The surface covered by this nanobody consisted of several helices, the adjoining strands and a glycine-rich loop. It belonged to a molybdate transport system regulatory protein from Bacteroidota, possibly a single domain of it.

Target sequence: MKKSTVKLKSKLWIEINGIKCFGPGPCTLLELIEETGSISQAAKKMNMSYKKAWEIVSRLNDVTGHQFVLSNTGGEHGGGSHISDKAKEMIRNYQHLQERLQGFLEREEGFIDI

Starting nanobody: EVQLQESGGGLVQAGGSLRLSCAASGRGFSTYEMGWFRQAPGKEREFVAEINRDGGGTYYADSVKGRFTISRDNAKNTVYLQMNSLKPEDTAVYYCAAMSLRPPSKMYWGQGTQVTVSS

Folding the sequences together gives this model.
């Protein structure tokens, strides 16, 4: 029998004024909106309903008072959606915190003695 | 704040066409993204098409792409869904939606119009 391997796992989400509004799902959704130019296409790539994707973005906007998804008008690409500088900042900060948290947990795995 | 009324639904044979209209009343029609959704019996309401505020960007569900066309006329406060090559699977109640993600976010729905496609 092989010896058991202990791995520490976590879930990190952000609450603002007690409201859960950011985590792995919202982070991926915003990245896909930037990539595809559309909430509907981003939702499709995540196998998520349009309504759920819209609710994720609207909760972020409503809780924070910032617009996370912007609409383009006119131009060579026509109208489309992309994420704001605030959204890019949130993604960057969340991913950085997640990396640091995972590093801490990996250093503490010996604490669980099986 | 915005009120939406769909029209143009009805019974049509497979392969036929229908044009849905959605008249908006209230303020600020041109500031909303507009969409069409549908709900078939026993199924969840699903996305069909969306159009940006100025009409420049349109997006479609895979099941309707190439057959349906969304458009808008901001001077008439109206959004349209042209439905061609209709299939029995397109049978549903069709809903117009007005959407804004500017805080506070808003989504408004019409009452729906029935589309029935017979084989």
């Amino acid at each position: 029998m092989k010896k058991s391997t202990v791995k520490l796992k976590s879930k990190l989400w952000i609450e603002i004024n007690g409201i859960k509004c950011f985590g792995p799902g919202p982070c991926t959704l915003l990245e896909l909106i930037e990539e595809t130019g559309s909430i509907s296409q981003a939702a499709k790539k995540m196998n998520m309903s349009y309504k759920k994707a819209w609710e994720i973005v609207s909760r972020l906007n409503d809780v924070t008072g910032h617009q996370f998804v912007l609409s383009n008008t006119g131009g060579e690409h026509g109208g489309g959606s992309h994420i704001s500088d605030k959204a890019k900042e949130m993604i960057r900060n969340y991913q950085h915190l997640q990396e640091r948290l995972q590093g801490f947990l990996e250093r503490e795995e010996g604490f669980i003695d099986i | 704040e915005v009120q939406l009324q769909e029209s143009g639904g009805g019974l049509v044979q497979a392969g036929g066409s229908l044009r849905l209209s959605c008249a908006a009343s209230g303020r600020g029609f041109s500031t909303y993204e507009m969409g069409w959704f549908r709900q078939a019996p026993g199924k969840e309401r699903e996305f069909v098409a969306e159009i940006n505020r100025d009409g420049g960007g349109t997006y479609y569900a895979d099941s309707v792409k190439g057959r349906f066309t969304i458009s808008r006329d901001n001077a008439k406060n109206t959004v349209y869904l042209q439905m061609n090559s209709l299939k029995p699977e397109d049978t549903a109640v069709y809903y117009c939606a007005a959407m804004s993600l500017r805080p506070p976010s808003k989504m408004y729905w019409g009452q729906g119009t029935q589309v029935t496609v017979s084989s």

All structures and binding outcomes here were predicted by a model, and none was measured experimentally. Residues are numbered sequentially along each chain, without an antibody numbering scheme.

At the outset, the binder's CDR3 lay along target Trp54, Val57, Ser58 and Asn61, its CDR2 reached the loop around target Gly79, and its framework residues Phe37 and Phe47 rested on target Tyr50. Each candidate was built from and compared with the parent sequence, the best design up to that point.

The first candidate carried L101Y in CDR3. Leu101 had nestled against target Trp54, Val57 and Ser58, with its backbone hydrogen-bonded to Asn61. The mutation was predicted to weaken binding greatly. No reliable pose emerged, but a rigid phenol ring may have been too large for the space that leucine filled.

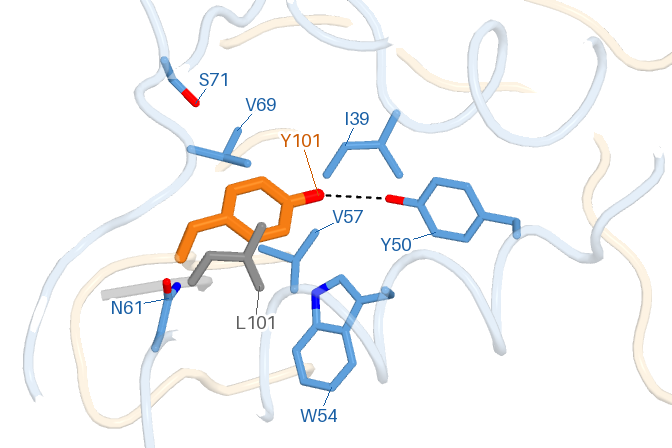
L101Y near target Trp54, Val57 and Asn61, with the old side chain in gray, the new one in orange and target residues in blue. The close-ups each come from a single predicted structure, whose polar contacts are dashed; some don't hold up in repeat predictions, and the text doesn't count them.

K106S replaced a CDR3 lysine that only grazed target Trp54. It was predicted to be tolerated, without benefit, and was not kept. Serine stayed just as peripheral, suggesting that the lysine's length and charge contributed little.

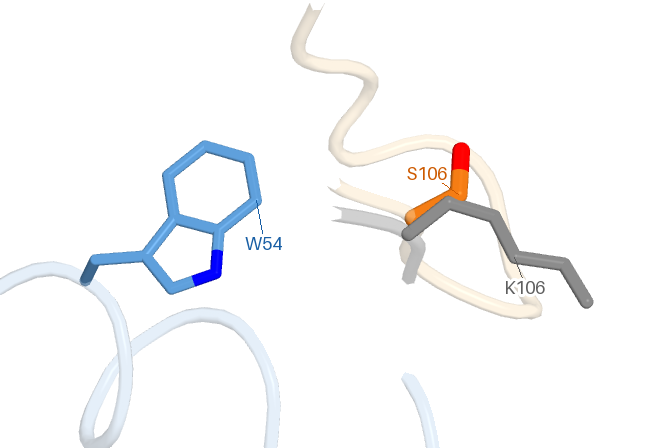
K106S beside target Trp54.

N52S and P104T came together. In CDR2, Asn52 had touched target Gly79 and hydrogen-bonded to its backbone, while CDR3's Pro104 hardly reached target Asp62. The pair was computed to be highly unfavorable and gave no trustworthy pose. Serine may have been too short, or losing proline may have loosened CDR3.

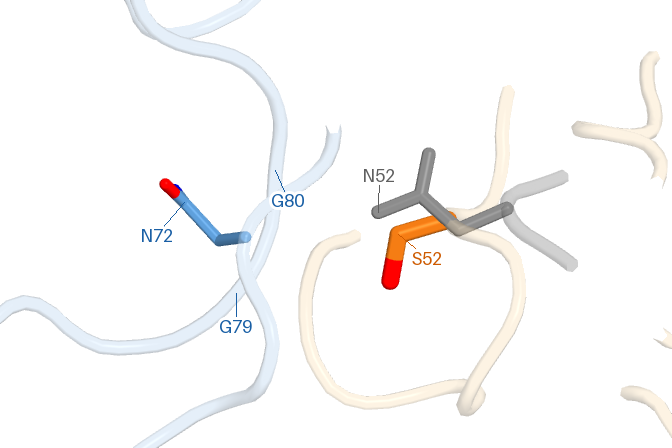
N52S near target Asn72, Gly79 and Gly80.

R102S removed a CDR3 arginine in marginal contact with target Gln67. Predicted binding was essentially unchanged, and the parent sequence stayed. Serine also just brushed Gln67. Elsewhere, binder Pro103 met target His66, while binder Glu50 lost its hydrogen bond to target Tyr50 and binder Asn52 its packing against target Gly79. The arginine appeared dispensable.

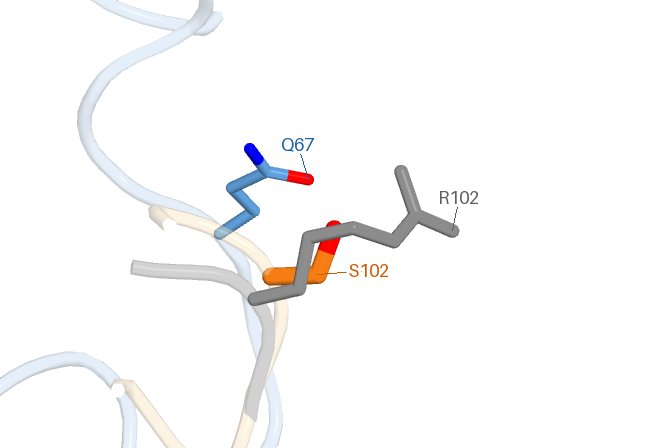
R102S beside target Gln67.

M107T changed the CDR3 methionine that leaned on target Trp54. This was predicted to be severely damaging, and the binder could no longer be placed with confidence. Methionine's flexible, nonpolar chain can mold itself to an indole ring, which the short, branched threonine probably could not do.

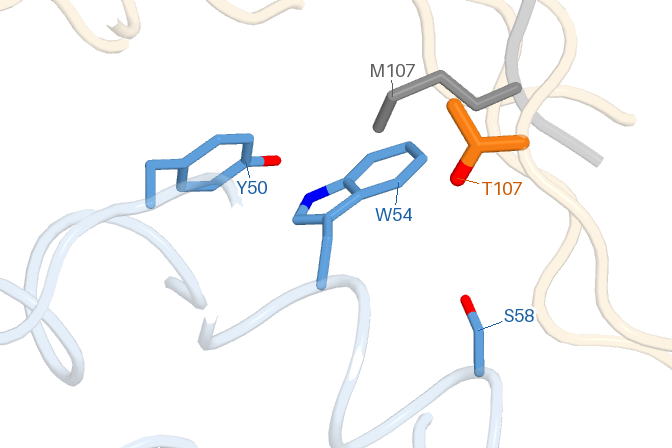
M107T with target Tyr50, Trp54 and Ser58.

Another candidate combined Y59F with K106D. Tyr59 in CDR2 had rested on target Ser38 and hydrogen-bonded to the Gly37 backbone, whereas binder Lys106 sat at the fringe of target Trp54. The combination was computed to be unfavorable, with an uncertain pose. Since serine had been tolerated at 106, the missing tyrosine hydroxyl or the new negative charge seemed a likelier cause than loss of the lysine.

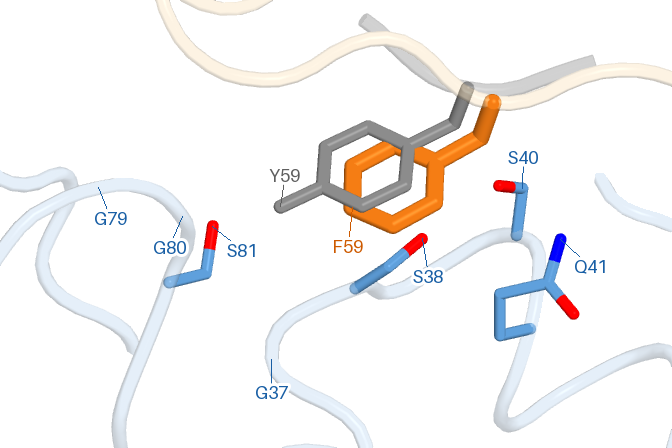
Y59F near target Gly37, Ser38 and Gln41.

N52M and M107S altered the binder's contacts with target Gly79 and Trp54, respectively. Together they were predicted to weaken binding sharply, leaving no dependable contacts to inspect. The result fitted a need for a long nonpolar side chain at 107, although the effect of Met52 could not be separated.

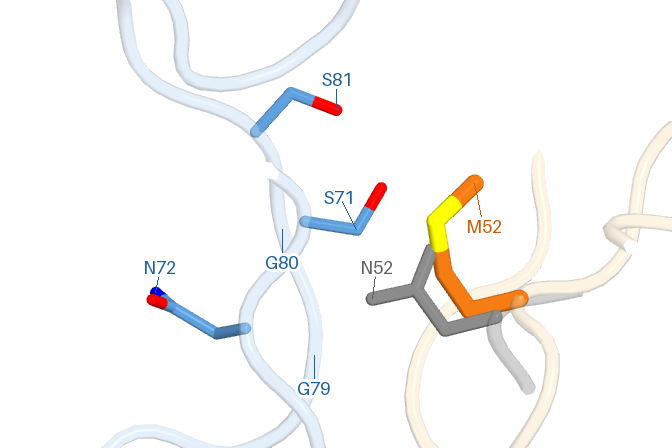
N52M near target Ser71, Gly79, Gly80 and Ser81.

N52S was then paired with P103R. Binder Asn52 had engaged target Gly79, and Pro103 in CDR3 had lain against target Asn61 and Gly65. The candidate was predicted to be very damaging, and its pose was unresolved. Both candidates containing Ser52 had now fared badly, but exchanging a compact proline for a long, charged arginine could also have been responsible.

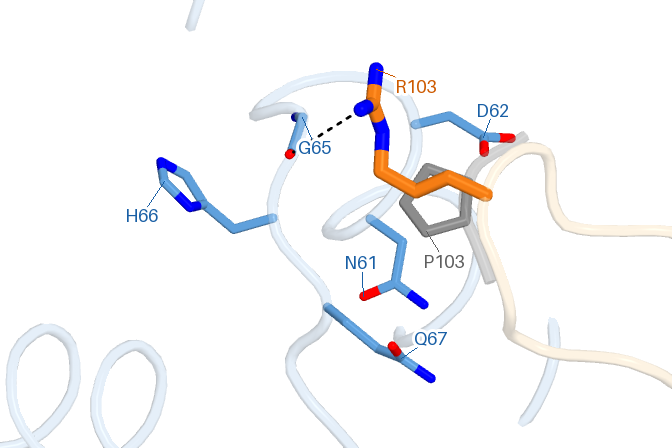
P103R near target Asn61, Asp62 and Gly65.

N52F, on its own, put an aromatic ring in place of the asparagine that bonded to the backbone of target Gly79. It was predicted to strengthen binding greatly, and this candidate became the parent sequence. Phe52 packed against target Ser71, Gly80 and Ser81. Binder Glu50 switched its hydrogen bond from target Tyr50 to Ser40, and binder Arg102 settled against target Gln67. Glycine and serine leave the backbone accessible, and a flat ring covering that surface was probably worth more than the exposed hydrogen bond it replaced.

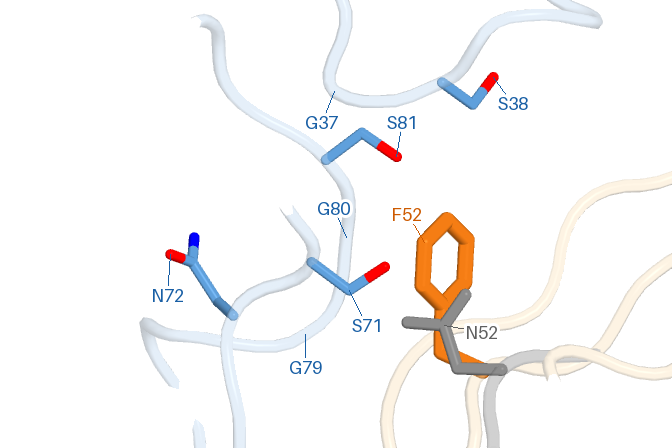
N52F with target Ser71, Gly79, Gly80 and Ser81.

R53Q and P103L followed. Arg53 in CDR2 had skimmed target Ser71 and Thr73, while binder Pro103 contacted target Asn61 and Gly65. The pair was computed to be favorable, and both mutations were carried forward. Gln53 remained marginal, but Leu103 spread across target Asn61, His66 and Gln67. Binder Glu50, Phe52 and Leu101 gained contacts with target Ser38, Gly79 and Ile39, respectively, although binder Glu33 and Tyr59 lost hydrogen bonds and Arg102 its packing. Leucine's longer nonpolar reach plausibly helped, but neither mutation was tested alone.

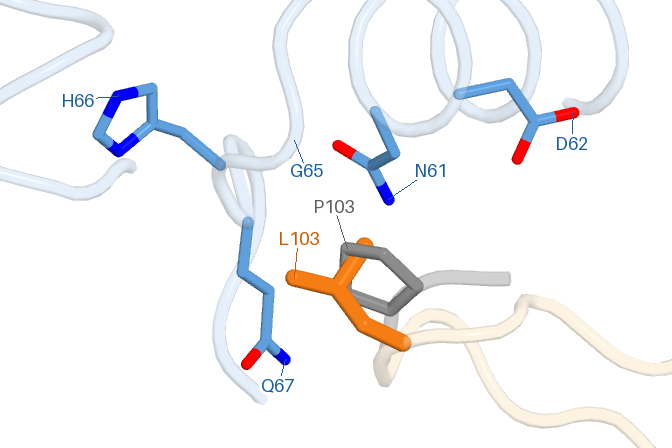
P103L with target Asn61, His66 and Gln67.

G57R and S100R introduced arginines where CDR2's Gly57 had lightly touched target Gly78 and Gly79, and CDR3's Ser100 had bordered target Trp54. This was predicted to be strongly damaging. With no credible pose, the cause stayed open, and crowding and added positive charge were both possible.

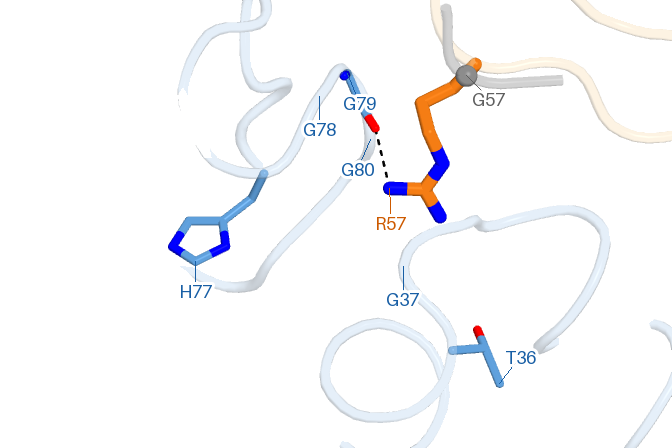
G57R near target His77, Gly78 and Gly79.

Within CDR3, L103W was joined with S105E. Leu103 had covered target Asn61, His66 and Gln67, and binder Ser105 had sat against target Trp54 and Ser58 while hydrogen-bonding to Asn61. The mutations were computed to be very unfavorable, and no clear binding mode remained. Either larger side chain could have pushed the loop off the helix, and glutamate may also have been repelled by target Asp62.

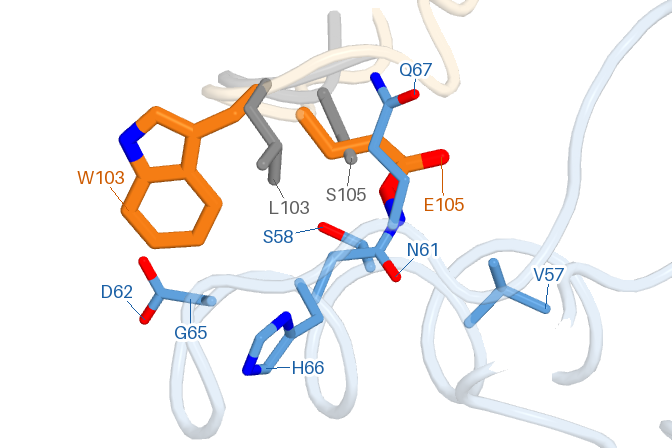
L103W and S105E near target Ser58, Asn61, Asp62 and His66.

Y59L and S105V exchanged hydroxyl-bearing binder residues for aliphatic ones. Tyr59 had been resting on target Ser38 and Gln41, and Ser105 on target Trp54 and Ser58, with its hydrogen bond to Asn61. The pair was predicted to weaken binding severely and yielded no reliable pose. Valine's side chain cannot hydrogen-bond and leucine lacks tyrosine's flat face, so either loss might have mattered.

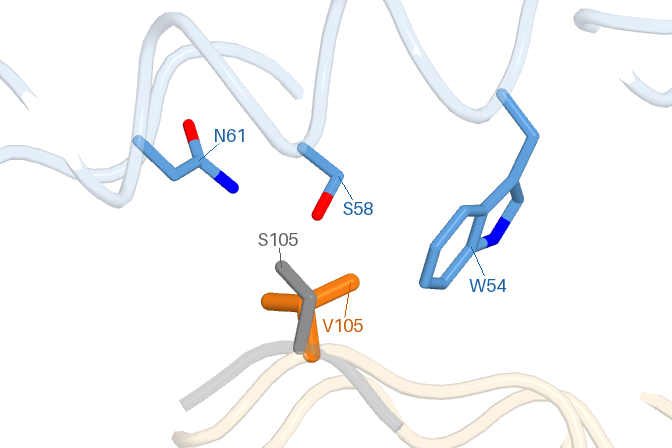
S105V laid onto the parent's pose, with target Trp54, Ser58 and Asn61.

G56L and G57H gave side chains to adjacent CDR2 glycines that had scarcely met target Gly78 and Gly79. The candidate was predicted to be advantageous and became the parent sequence. His57 hydrogen-bonded to the backbone of target Gly78 and lay against Gly79 and Gly80, whereas Leu56 found no lasting partner. Binder Tyr59 gained a hydrogen bond to the target Gly80 backbone, and binder Phe52 released target Gly79. A flat, polar imidazole suits exposed backbone, so histidine seemed the likelier contributor, though leucine could have reshaped the loop.

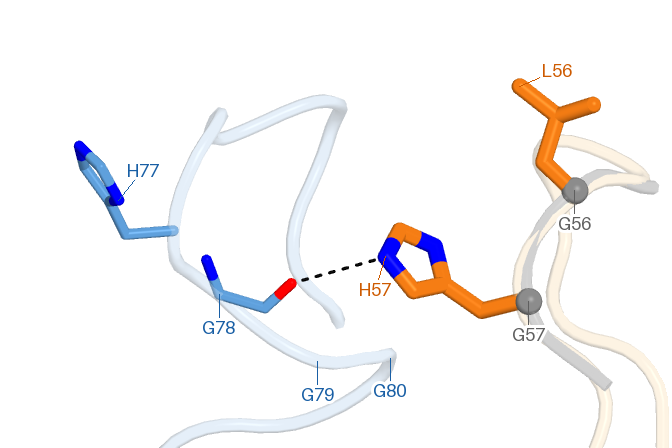
G56L and G57H beside target Gly78, Gly79 and Gly80.

F52N and L103P restored two starting residues. In the parent sequence, Phe52 touched target Ser38, Gly80 and Ser81, and Leu103 touched target Asn61, Gly65 and His66. The reversal was computed to be highly unfavorable. Asn52 bonded to the backbone of target Asn72, and Pro103 kept target Asn61 and Gly65 but missed His66. Several original hydrogen bonds returned, while those from binder Tyr59, Leu101 and Ser105 to target Gly80, Gln67 and Asn61 disappeared. The larger nonpolar pair apparently supported neighboring contacts as well as its own.

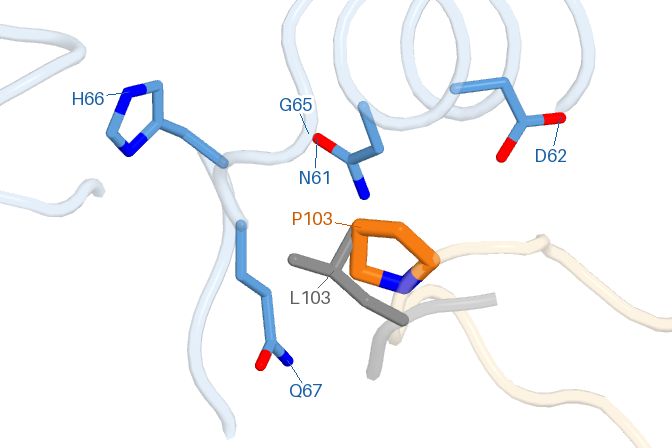
L103P with target Asn61, Gly65 and His66.

E50L and F52M both fell in CDR2. Glu50 had hydrogen-bonded to target Ser38 and Ser40, and Phe52 had covered target Ser38, Gly80 and Ser81. These mutations were predicted to weaken binding and were dropped. Leu50 packed against target Tyr50, while Met52 retained only target Gly80. Binder Glu33 regained its hydrogen bond to target Ser71, but binder His57 and Tyr59 lost theirs to the glycine-rich loop. Removing the carboxylate, the ring or both probably unsettled CDR2.

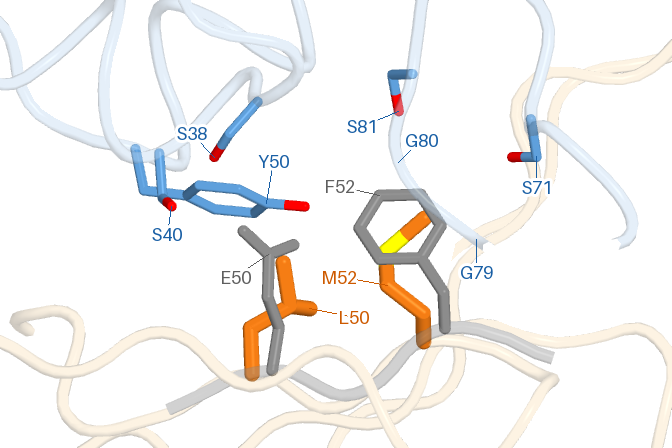
E50L and F52M with target Ser38, Ser40, Tyr50 and Gly80.

The best design overall carried N52F, R53Q, G56L, G57H and P103L. It was computed to be far more favorable than the starting nanobody, with a confidently modelled interface.

Final nanobody: EVQLQESGGGLVQAGGSLRLSCAASGRGFSTYEMGWFRQAPGKEREFVAEIFQDGLHTYYADSVKGRFTISRDNAKNTVYLQMNSLKPEDTAVYYCAAMSLRLPSKMYWGQGTQVTVSS

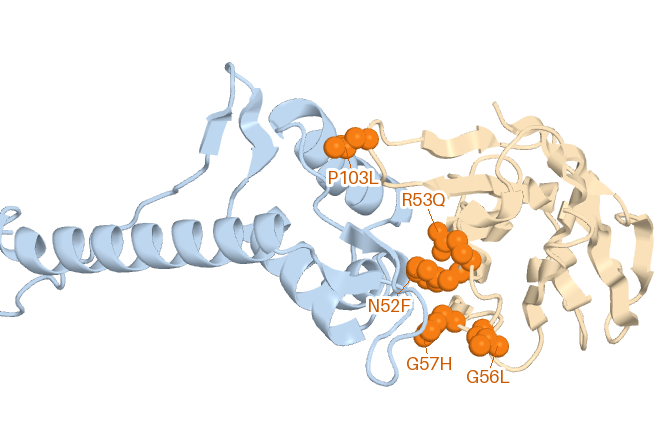
The final complex, with the target in pale blue, the binder in pale orange and side chains that differ from the start as orange spheres.

Against the target's glycine-rich loop and nearby serines, the predictions favored flat rings and hydrogen-bonding groups in CDR2. Phe52 had the clearest support, being the only mutation to help when tested alone. Around it, binder His57 and Tyr59 bonded to the target backbone, and binder Glu50 and Gln53 to target serines. Along the helical face, the favored binder offered nonpolar side chains: Phe37, Phe47 and Met99 for target Tyr50, Leu101 and Met107 for target Trp54, and Leu103 near target His66, with the small, polar Ser105 bonding to target Asn61.

Binder positions 102 and 106 each accepted serine without gain. The predictions argued directly against tyrosine at 101 and threonine at 107. Less certainly, because the mutations came in pairs, they also disfavored giving up Glu50, Phe52 or Tyr59, enlarging Ser105, placing arginine or tryptophan at 103, and adding arginines at 57 and 100.